# Side-chain replacements in a minibinder against a peptidase A2 domain

The starting design was a 64-residue minibinder with three strands and a helix. Its target was a peptidase A2 domain-containing protein from a marine sediment metagenome, and the sequence used may be just one domain of it.

Target: MFMQGTFKFAETEQRPLISGSIWHPDINFRVPIEFLIDTGADNTFIVPDDEERVDIPKEKLLDVPYQVQTFLGVIDFVCLPHCSVILNDRENNTYEISEISLYFLSPKARKQYKPFSGDQTFPSVLGRDVIHKLSLCYCKEKDYLGLTEQNPEYFNLLSEIFPSLGEDEEVPWID

Starting design: GRYLLKIKPREERGALVANIEVYDLDKHPNVDGARPLFTMVMWFPKDNFDLDLIIEIARDILRR

The predicted pose of the binder on its target:
Amino acid sequence: MFMQGTFKFAETEQRPLISGSIWHPDINFRVPIEFLIDTGADNTFIVPDDEERVDIPKEKLLDVPYQVQTFLGVIDFVCLPHCSVILNDRENNTYEISEISLYFLSPKARKQYKPFSGDQTFPSVLGRDVIHKLSLCYCKEKDYLGLTEQNPEYFNLLSEIFPSLGEDEEVPWID
Amino acid sequence: GRYLLKIKPREERGALVANIEVYDLDKHPNVDGARPLFTMVMWFPKDNFDLDLIIEIARDILRR
């Protein structure tokens, strides 16, 4: 399965984006989201603009034990456990990544965010919690971006294939 | 074969990151100093490197 993404130009850089949805079977929501693929993010984060399309009971949200400092101040998060992220391949077949905790701004942090920003141009983020359950490929010069499912029959340690980390390996063409 | 992959793997943030250069041996039988057709990056889980997937993706790009 190849879940195709797109590079879109925003301001000064191309953004690696992928369309999908978030789903929670017990709360019964499913919401389409355009994610930024971000290998620098530990967790999948839902921005306020996307959050307002989801009706999550406040009692389902859990406090997160850490905070993030930004130039706008200290940001608190809440999370919703037991969610799924749904991606689609090029043939519209669905692929479900289950047991994802989705992160949101806390009610307090959301209030601070609105007065300082007003314009919410930043996309929701697909983090390593999802990416590392898949394989990511991108080639900017060919406008090629995607996530593909792992082959569970291939288990290779880096040291077994590339005994000298950082050295090039030449692989002949295979028909 | 017509094509050659140069693969430079490294570990990064609990993943295996492979930088891959793809060369056309019909244009450059010796790839030293040659310009690749394209370069790509693949991110694998640290314990699930898949060389066959790298080749499949390179073929998919070449068909476009």
């Amino acid at each position: 399965m190849f879940m195709q993404g797109t590079f879109k130009f925003a301001e000064t850089e191309q953004r690696p984006l992928i369309s999908g949805s978030i789903w929670h079977p017990d709360i019964n929501f499913r919401v389409p989201i355009e994610f930024l693929i971000d290998t620098g993010a530990d967790n999948t984060f839902i921005v306020p603009d996307d959050e307002e399309r989801v009706d999550i009971p406040k009692e389902k949200l859990l406090d997160v034990p850490y905070q993030v400092q930004t130039f706008l101040g200290v940001i608190d998060f809440v999370c919703l456990p037991h969610c799924s992220v749904i991606l689609n391949d090029r043939e519209n077949n669905t692929y479900e990544i289950s047991e994802i905790s989705l992160y949101f701004l806390s009610p307090k942090a959301r209030k601070q965010y609105k007065p300082f920003s007003g314009d919410q141009t930043f996309p929701s983020v697909l983090g390593r919690d999802v990416i590392h359950k898949l394989s990511l490929c991108y080639c900017k010069e060919k406008d090629y971006l995607g996530l593909t499912e792992q082959n569970p029959e291939y288990f290779n340690l880096l040291s077994e294939i590339f005994p000298s980390l950082g050295e090039d390996e030449e692989v002949p063409w295979i028909d | 074969g017509r094509y050659l992959l140069k693969i430079k793997p490294r570990e990064e943030r609990g993943a295996l990151v492979a930088n891959i250069e793809v060369y056309d041996l019909d244009k450059h039988p010796n790839v030293d100093g040659a310009r690749p057709l394209f370069t790509m990056v693949m991110w694998f889980p640290k314990d699930n490197f898949d060389l066959d997937l790298i080749i499949e993706i390179a073929r998919d790009i070449l068909r476009r």

All structures here are models of the target–binder complex, and every binding outcome is a prediction drawn from them, not a measurement.

The binder paired with the target along two edges. Its first strand made backbone hydrogen bonds to the target's Glu169, Val171 and Trp173, and its third strand to Leu136 and Tyr138. The loop that followed reached the target's Gln150, Phe155 and Phe162, and the helix lay against Cys137 and Tyr144. Each step tested one replacement on the working design, the best one so far.

## 1. Leu53→Thr

Leu53, in the binder's helix, rested on the target's Thr148. Replacing it with threonine was computed to be favorable, and the variant became the working design.

The smaller, more polar side chain only grazed Thr148. Elsewhere, binder Arg13 gained a hydrogen bond to the backbone of target Thr39, and binder Pro45 settled against target His132. The benefit may have come from a small adjustment in how the binder sat.

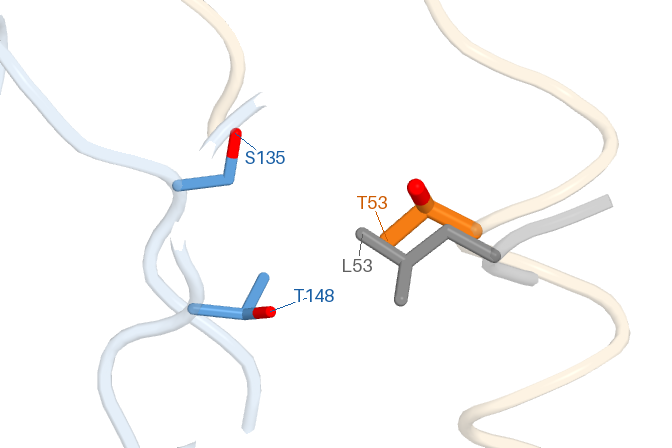
Leu53→Thr beside target Ser135 and Thr148, with the old side chain gray, the new one orange and target residues blue. Only one of the repeated predictions is pictured each time, with dashes for its possible hydrogen bonds; the text counts only contacts that most of the models share.

## 2. Val41→Ile

Val41, in the binder's third strand, paired its backbone with the target's Tyr138 and also packed against it. With isoleucine the modelled interaction got weaker, so valine stayed.

The backbone bond survived, but binder Trp43 took over the packing on Tyr138, and binder Arg13 lost its new hydrogen bond. The extra methyl group may have been awkward to fit.

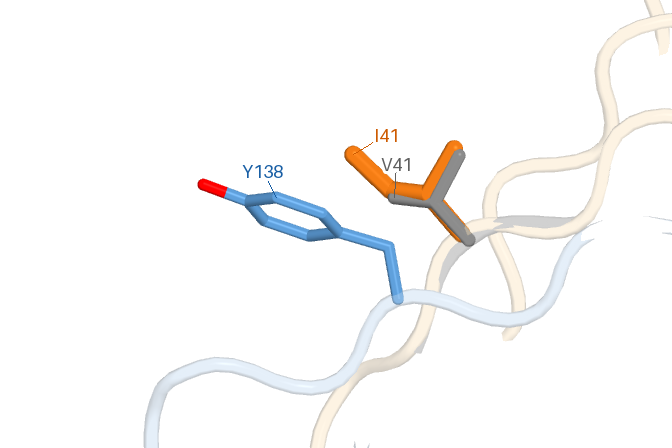
Val41→Ile beside target Tyr138.

## 3. Phe44→Tyr

Further along that strand, binder Phe44 lay against the target's Ser135. Tyrosine scored about the same and was not kept.

The ring still met Ser135, and the added hydroxyl found no hydrogen-bond partner on the target. The binder's N-terminus gained contacts with the target's tail, while its Met40, Pro45 and Ile57 each lost some packing.

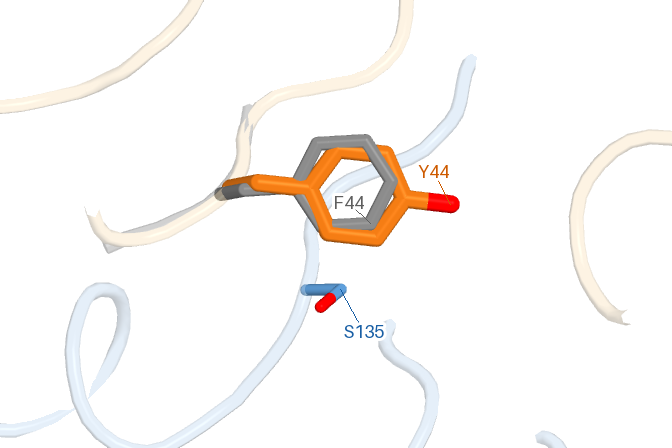
Phe44→Tyr beside target Ser135.

## 4. Ile7→Arg

Ile7, in the binder's first strand, packed on the target's Phe162 and made a backbone hydrogen bond to Glu169. The arginine variant was inferior by the score and was dropped.

Arginine kept both contacts and even added a salt bridge to Glu169. The binder's N-terminus gained contacts too, but its Ile57 and Leu62 came away from target Phe2 and Trp173. Putting a charge beside an aromatic ring, in place of a compact hydrophobic group, probably cost more than the salt bridge returned.

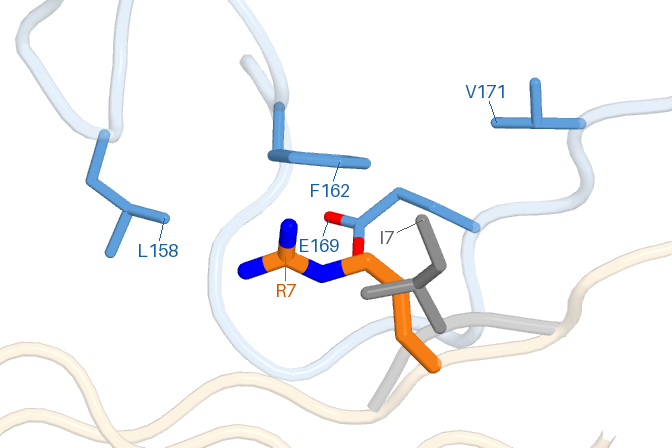
Ile7→Arg among target Leu158, Phe162, Glu169 and Val171.

## 5. Ile61→Tyr

Near the end of the binder's helix, Ile61 packed against the target's Lys142 and Tyr144. Tyrosine was computed to be strongly unfavorable, and isoleucine remained.

The variant could not be placed on the target with confidence, so no new contacts can be described. A plausible reading is that the long, rigid ring did not fit where isoleucine had.

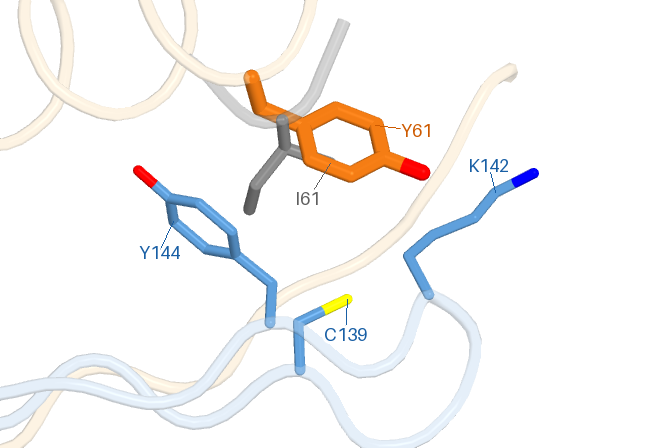
Ile61→Tyr near target Cys139, Lys142 and Tyr144.

## 6. Ile55→Met

Binder Ile55, also helical, leaned on the target's Trp173. Methionine left the modelled interaction essentially unchanged and was not adopted.

It packed on the same tryptophan, although binder Lys6 lost a salt bridge to target Glu170. The broad indole face apparently accepted either a branched or a flexible hydrophobic partner.

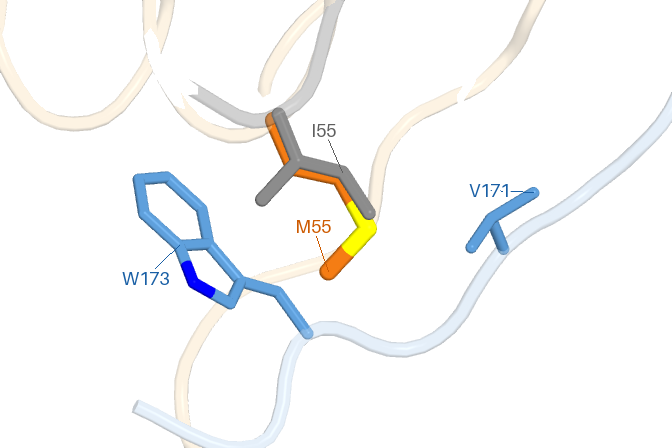
Ile55→Met near target Val171 and Trp173.

## 7. Val41→Asp

This step returned to binder Val41, with its backbone bond and packing to the target's Tyr138. Aspartate was neither superior nor inferior by the score, and the working design stood.

The backbone bond held and the packing went, while the binder's N-terminus gained contacts and its Arg13 lost the bond to target Thr39. Isoleucine had also given up this packing, yet scored worse, so size may have mattered more here than hydrophobicity.

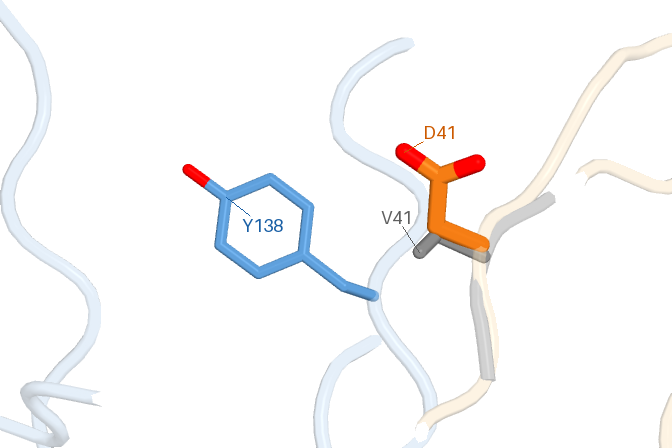
Val41→Asp beside target Tyr138.

## 8. Asn48→Ser

In the loop before the binder's helix, Asn48 hydrogen-bonded to the target's Gln150 and packed against both it and Phe155. Serine was computed to be about neutral and was not carried forward.

The shorter side chain kept only the Phe155 contact, and binder Arg13 again lost its bond. The hydrogen bond to Gln150 seemed to contribute little, as is common when water can substitute.

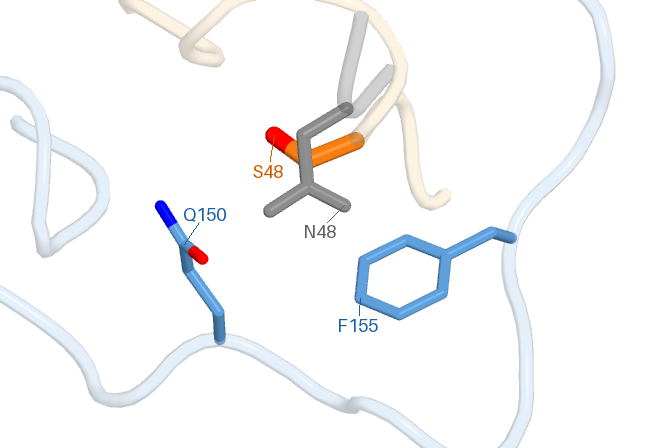
Asn48→Ser near target Gln150 and Phe155.

## 9. Phe49→Arg

Binder Phe49 sat against the target's Leu158, Ile161 and Phe162, with a backbone hydrogen bond to Asn156. Arginine made no appreciable difference to the score, so phenylalanine was retained.

Arg49 still touched Leu158 and Phe162 but lost Ile161 and the backbone bond. The binder's N-terminus gained contacts, while its Pro9, Arg13 and Met40 lost some. Arginine's aliphatic stem may have stood in for part of the ring, though the contacts do not fully explain the tolerance.

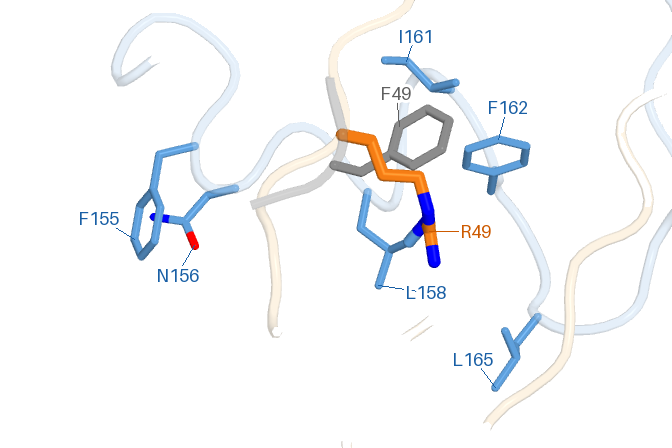
Phe49→Arg among target Phe155, Asn156, Leu158, Ile161, Phe162 and Leu165.

## 10. Asp47→Gly

Asp47, in the same binder loop, only brushed the target's Phe155. With glycine the modelled interaction got stronger, and this became the working design.

Glycine was just as marginal against Phe155, and the binder lost its Lys6 salt bridge and Arg13 hydrogen bond, so contacts do not account for the gain. Glycine may have eased the loop's backbone, or removing a negative charge may have suited this acidic target.

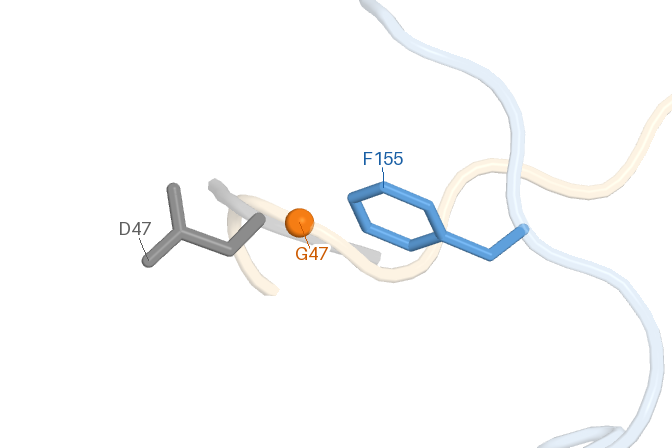
Asp47→Gly near target Phe155.

## 11. Val41→Ile

Isoleucine was tried again, now alongside Gly47, where binder Val41 still paired with and packed on the target's Tyr138. The variant was far inferior by the score and was discarded.

This time both the backbone bond and the packing persisted, leaving no lost contact to blame. Together with the tolerated aspartate, the two isoleucine results suggested little room for a longer branched side chain.

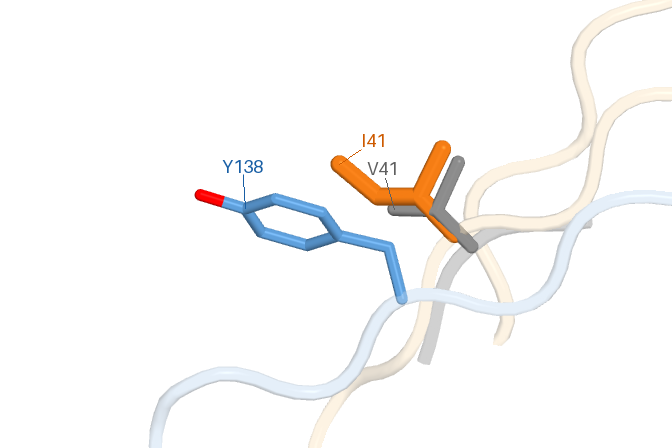
Val41→Ile beside target Tyr138, in the design carrying Gly47.

## 12. Met40→Leu

Met40, in the binder's third strand, made only glancing contact with the target's Tyr138 and Cys139. Leucine proved superior by the score and joined the working design.

It touched those residues just as lightly, but binder Trp43 gained a backbone hydrogen bond to target Ser135. The less flexible leucine may have steadied the strand and so helped its pairing.

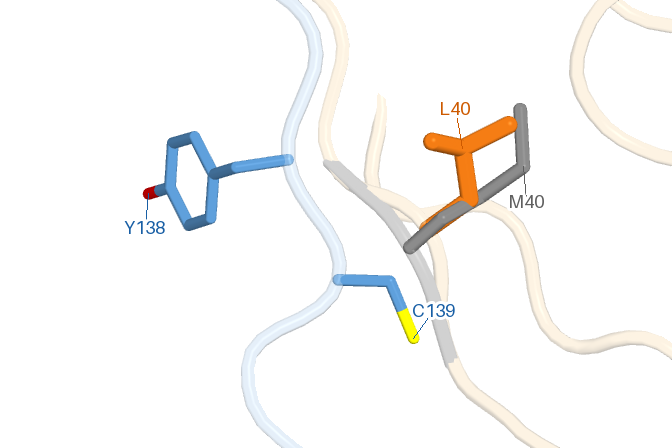
Met40→Leu near target Tyr138 and Cys139.

## 13. Thr53→Leu

Binder Thr53, which lay just within reach of the target's Thr148, was changed back to leucine. The modelled interaction was about as strong as before, and threonine stayed.

Leucine restored the packing on Thr148 to no visible benefit. Threonine's advantage in step 1 therefore seemed to depend on the rest of the design.

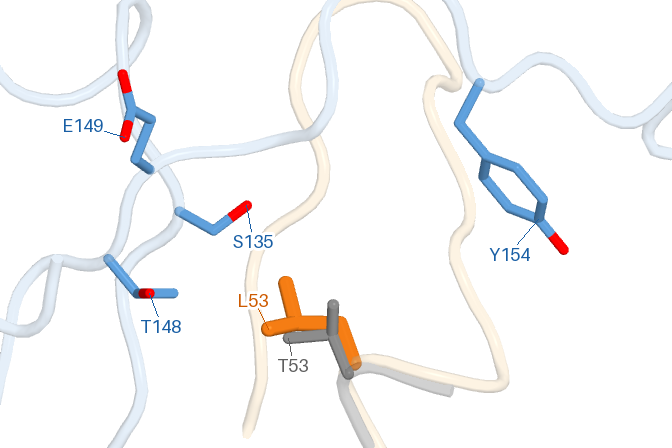
Thr53→Leu near target Ser135, Thr148, Glu149 and Tyr154.

## 14. Glu56→Asp

Glu56, in the binder's helix, had no consistent contact with the target. Shortening it to aspartate was computed to be neutral, and glutamate was kept.

Aspartate did not engage the target either. With the charge preserved and no partner to lose, there was presumably little to change.

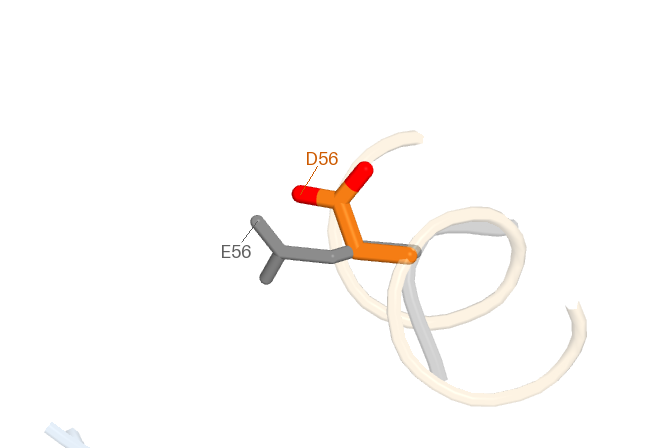
Glu56→Asp, with no target residue close enough to be drawn.

## 15. Thr53→Val

Binder Thr53, still skimming the target's Thr148, was replaced with valine, which has a similar shape but no hydroxyl. The score hardly moved, and the working design was unchanged.

Valine made the same light contact, while binder Ile7 lost its packing on target Phe162. In this background the position appeared to need neither a hydroxyl nor bulk.

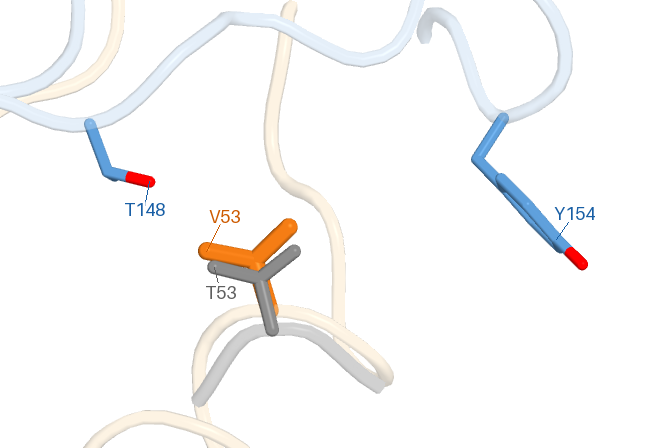
Thr53→Val near target Thr148 and Tyr154.

## 16. Tyr3→Phe

Tyr3, in the binder's first strand, packed on the target's Trp173 and paired with its backbone. Phenylalanine came out level by the score and was not taken up.

Phe3 only lightly touched target Pro172, Trp173 and Ile174. Binder Arg59 lost a salt bridge to target Asp175, while binder Asn48 gained packing on Phe155. This end of the strand could apparently loosen at little predicted cost.

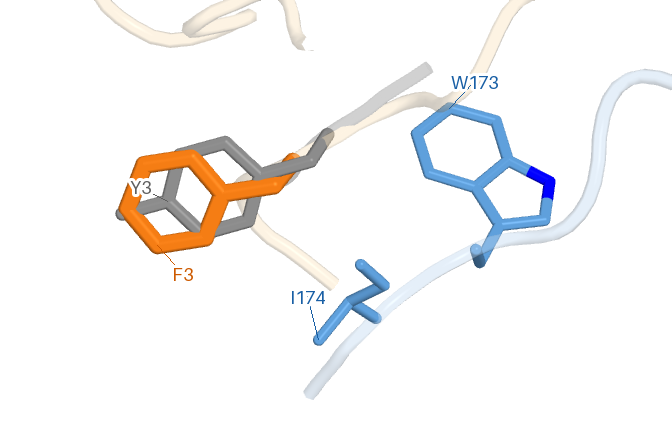
Tyr3→Phe near target Trp173 and Ile174.

## The resulting design and the target's preferences

The best design carried Met40→Leu, Asp47→Gly and Leu53→Thr. It was far superior to the start by the score, with a confidently predicted interface.

Final design: GRYLLKIKPREERGALVANIEVYDLDKHPNVDGARPLFTLVMWFPKGNFDLDTIIEIARDILRR

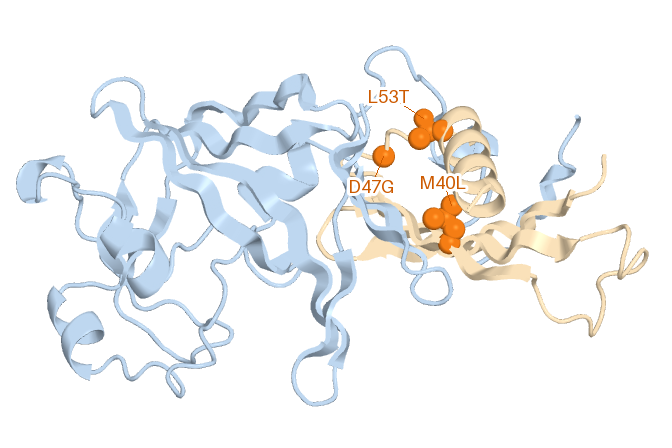
The whole final complex, with the target pale blue, the binder pale orange and side chains that differ from the start as orange spheres.

The predictions favor a binder that pairs backbones with both target edges: its residues 3, 5 and 7 along target Glu169 to Trp173, and its 41 and 43 along Ser135 to Tyr138. Hydrophobic side chains accompany that pairing, with binder Ile7, Pro9 and Phe49 on target Phe162, and binder Leu5, Ile55 and Leu62 on Trp173. Binder Ile57 and Ile61 pack on target Tyr144, which Asp60 hydrogen-bonds while forming a salt bridge to target Arg90. Many of these contacts were never tested directly.

On the binder, the models prefer a compact hydrophobic residue at 7, a small one at 41 and isoleucine at 61. They argue against arginine at 7 despite its salt bridge, isoleucine at 41 and, strongly, tyrosine at 61. Positions 3, 44, 48, 49, 55 and 56 tolerated the alternatives tried, as did 53 in the later design. The predicted gains came at the margins of the interface, with leucine at 40, glycine at 47 and, initially, threonine at 53, none of which made a firm contact with the target itself.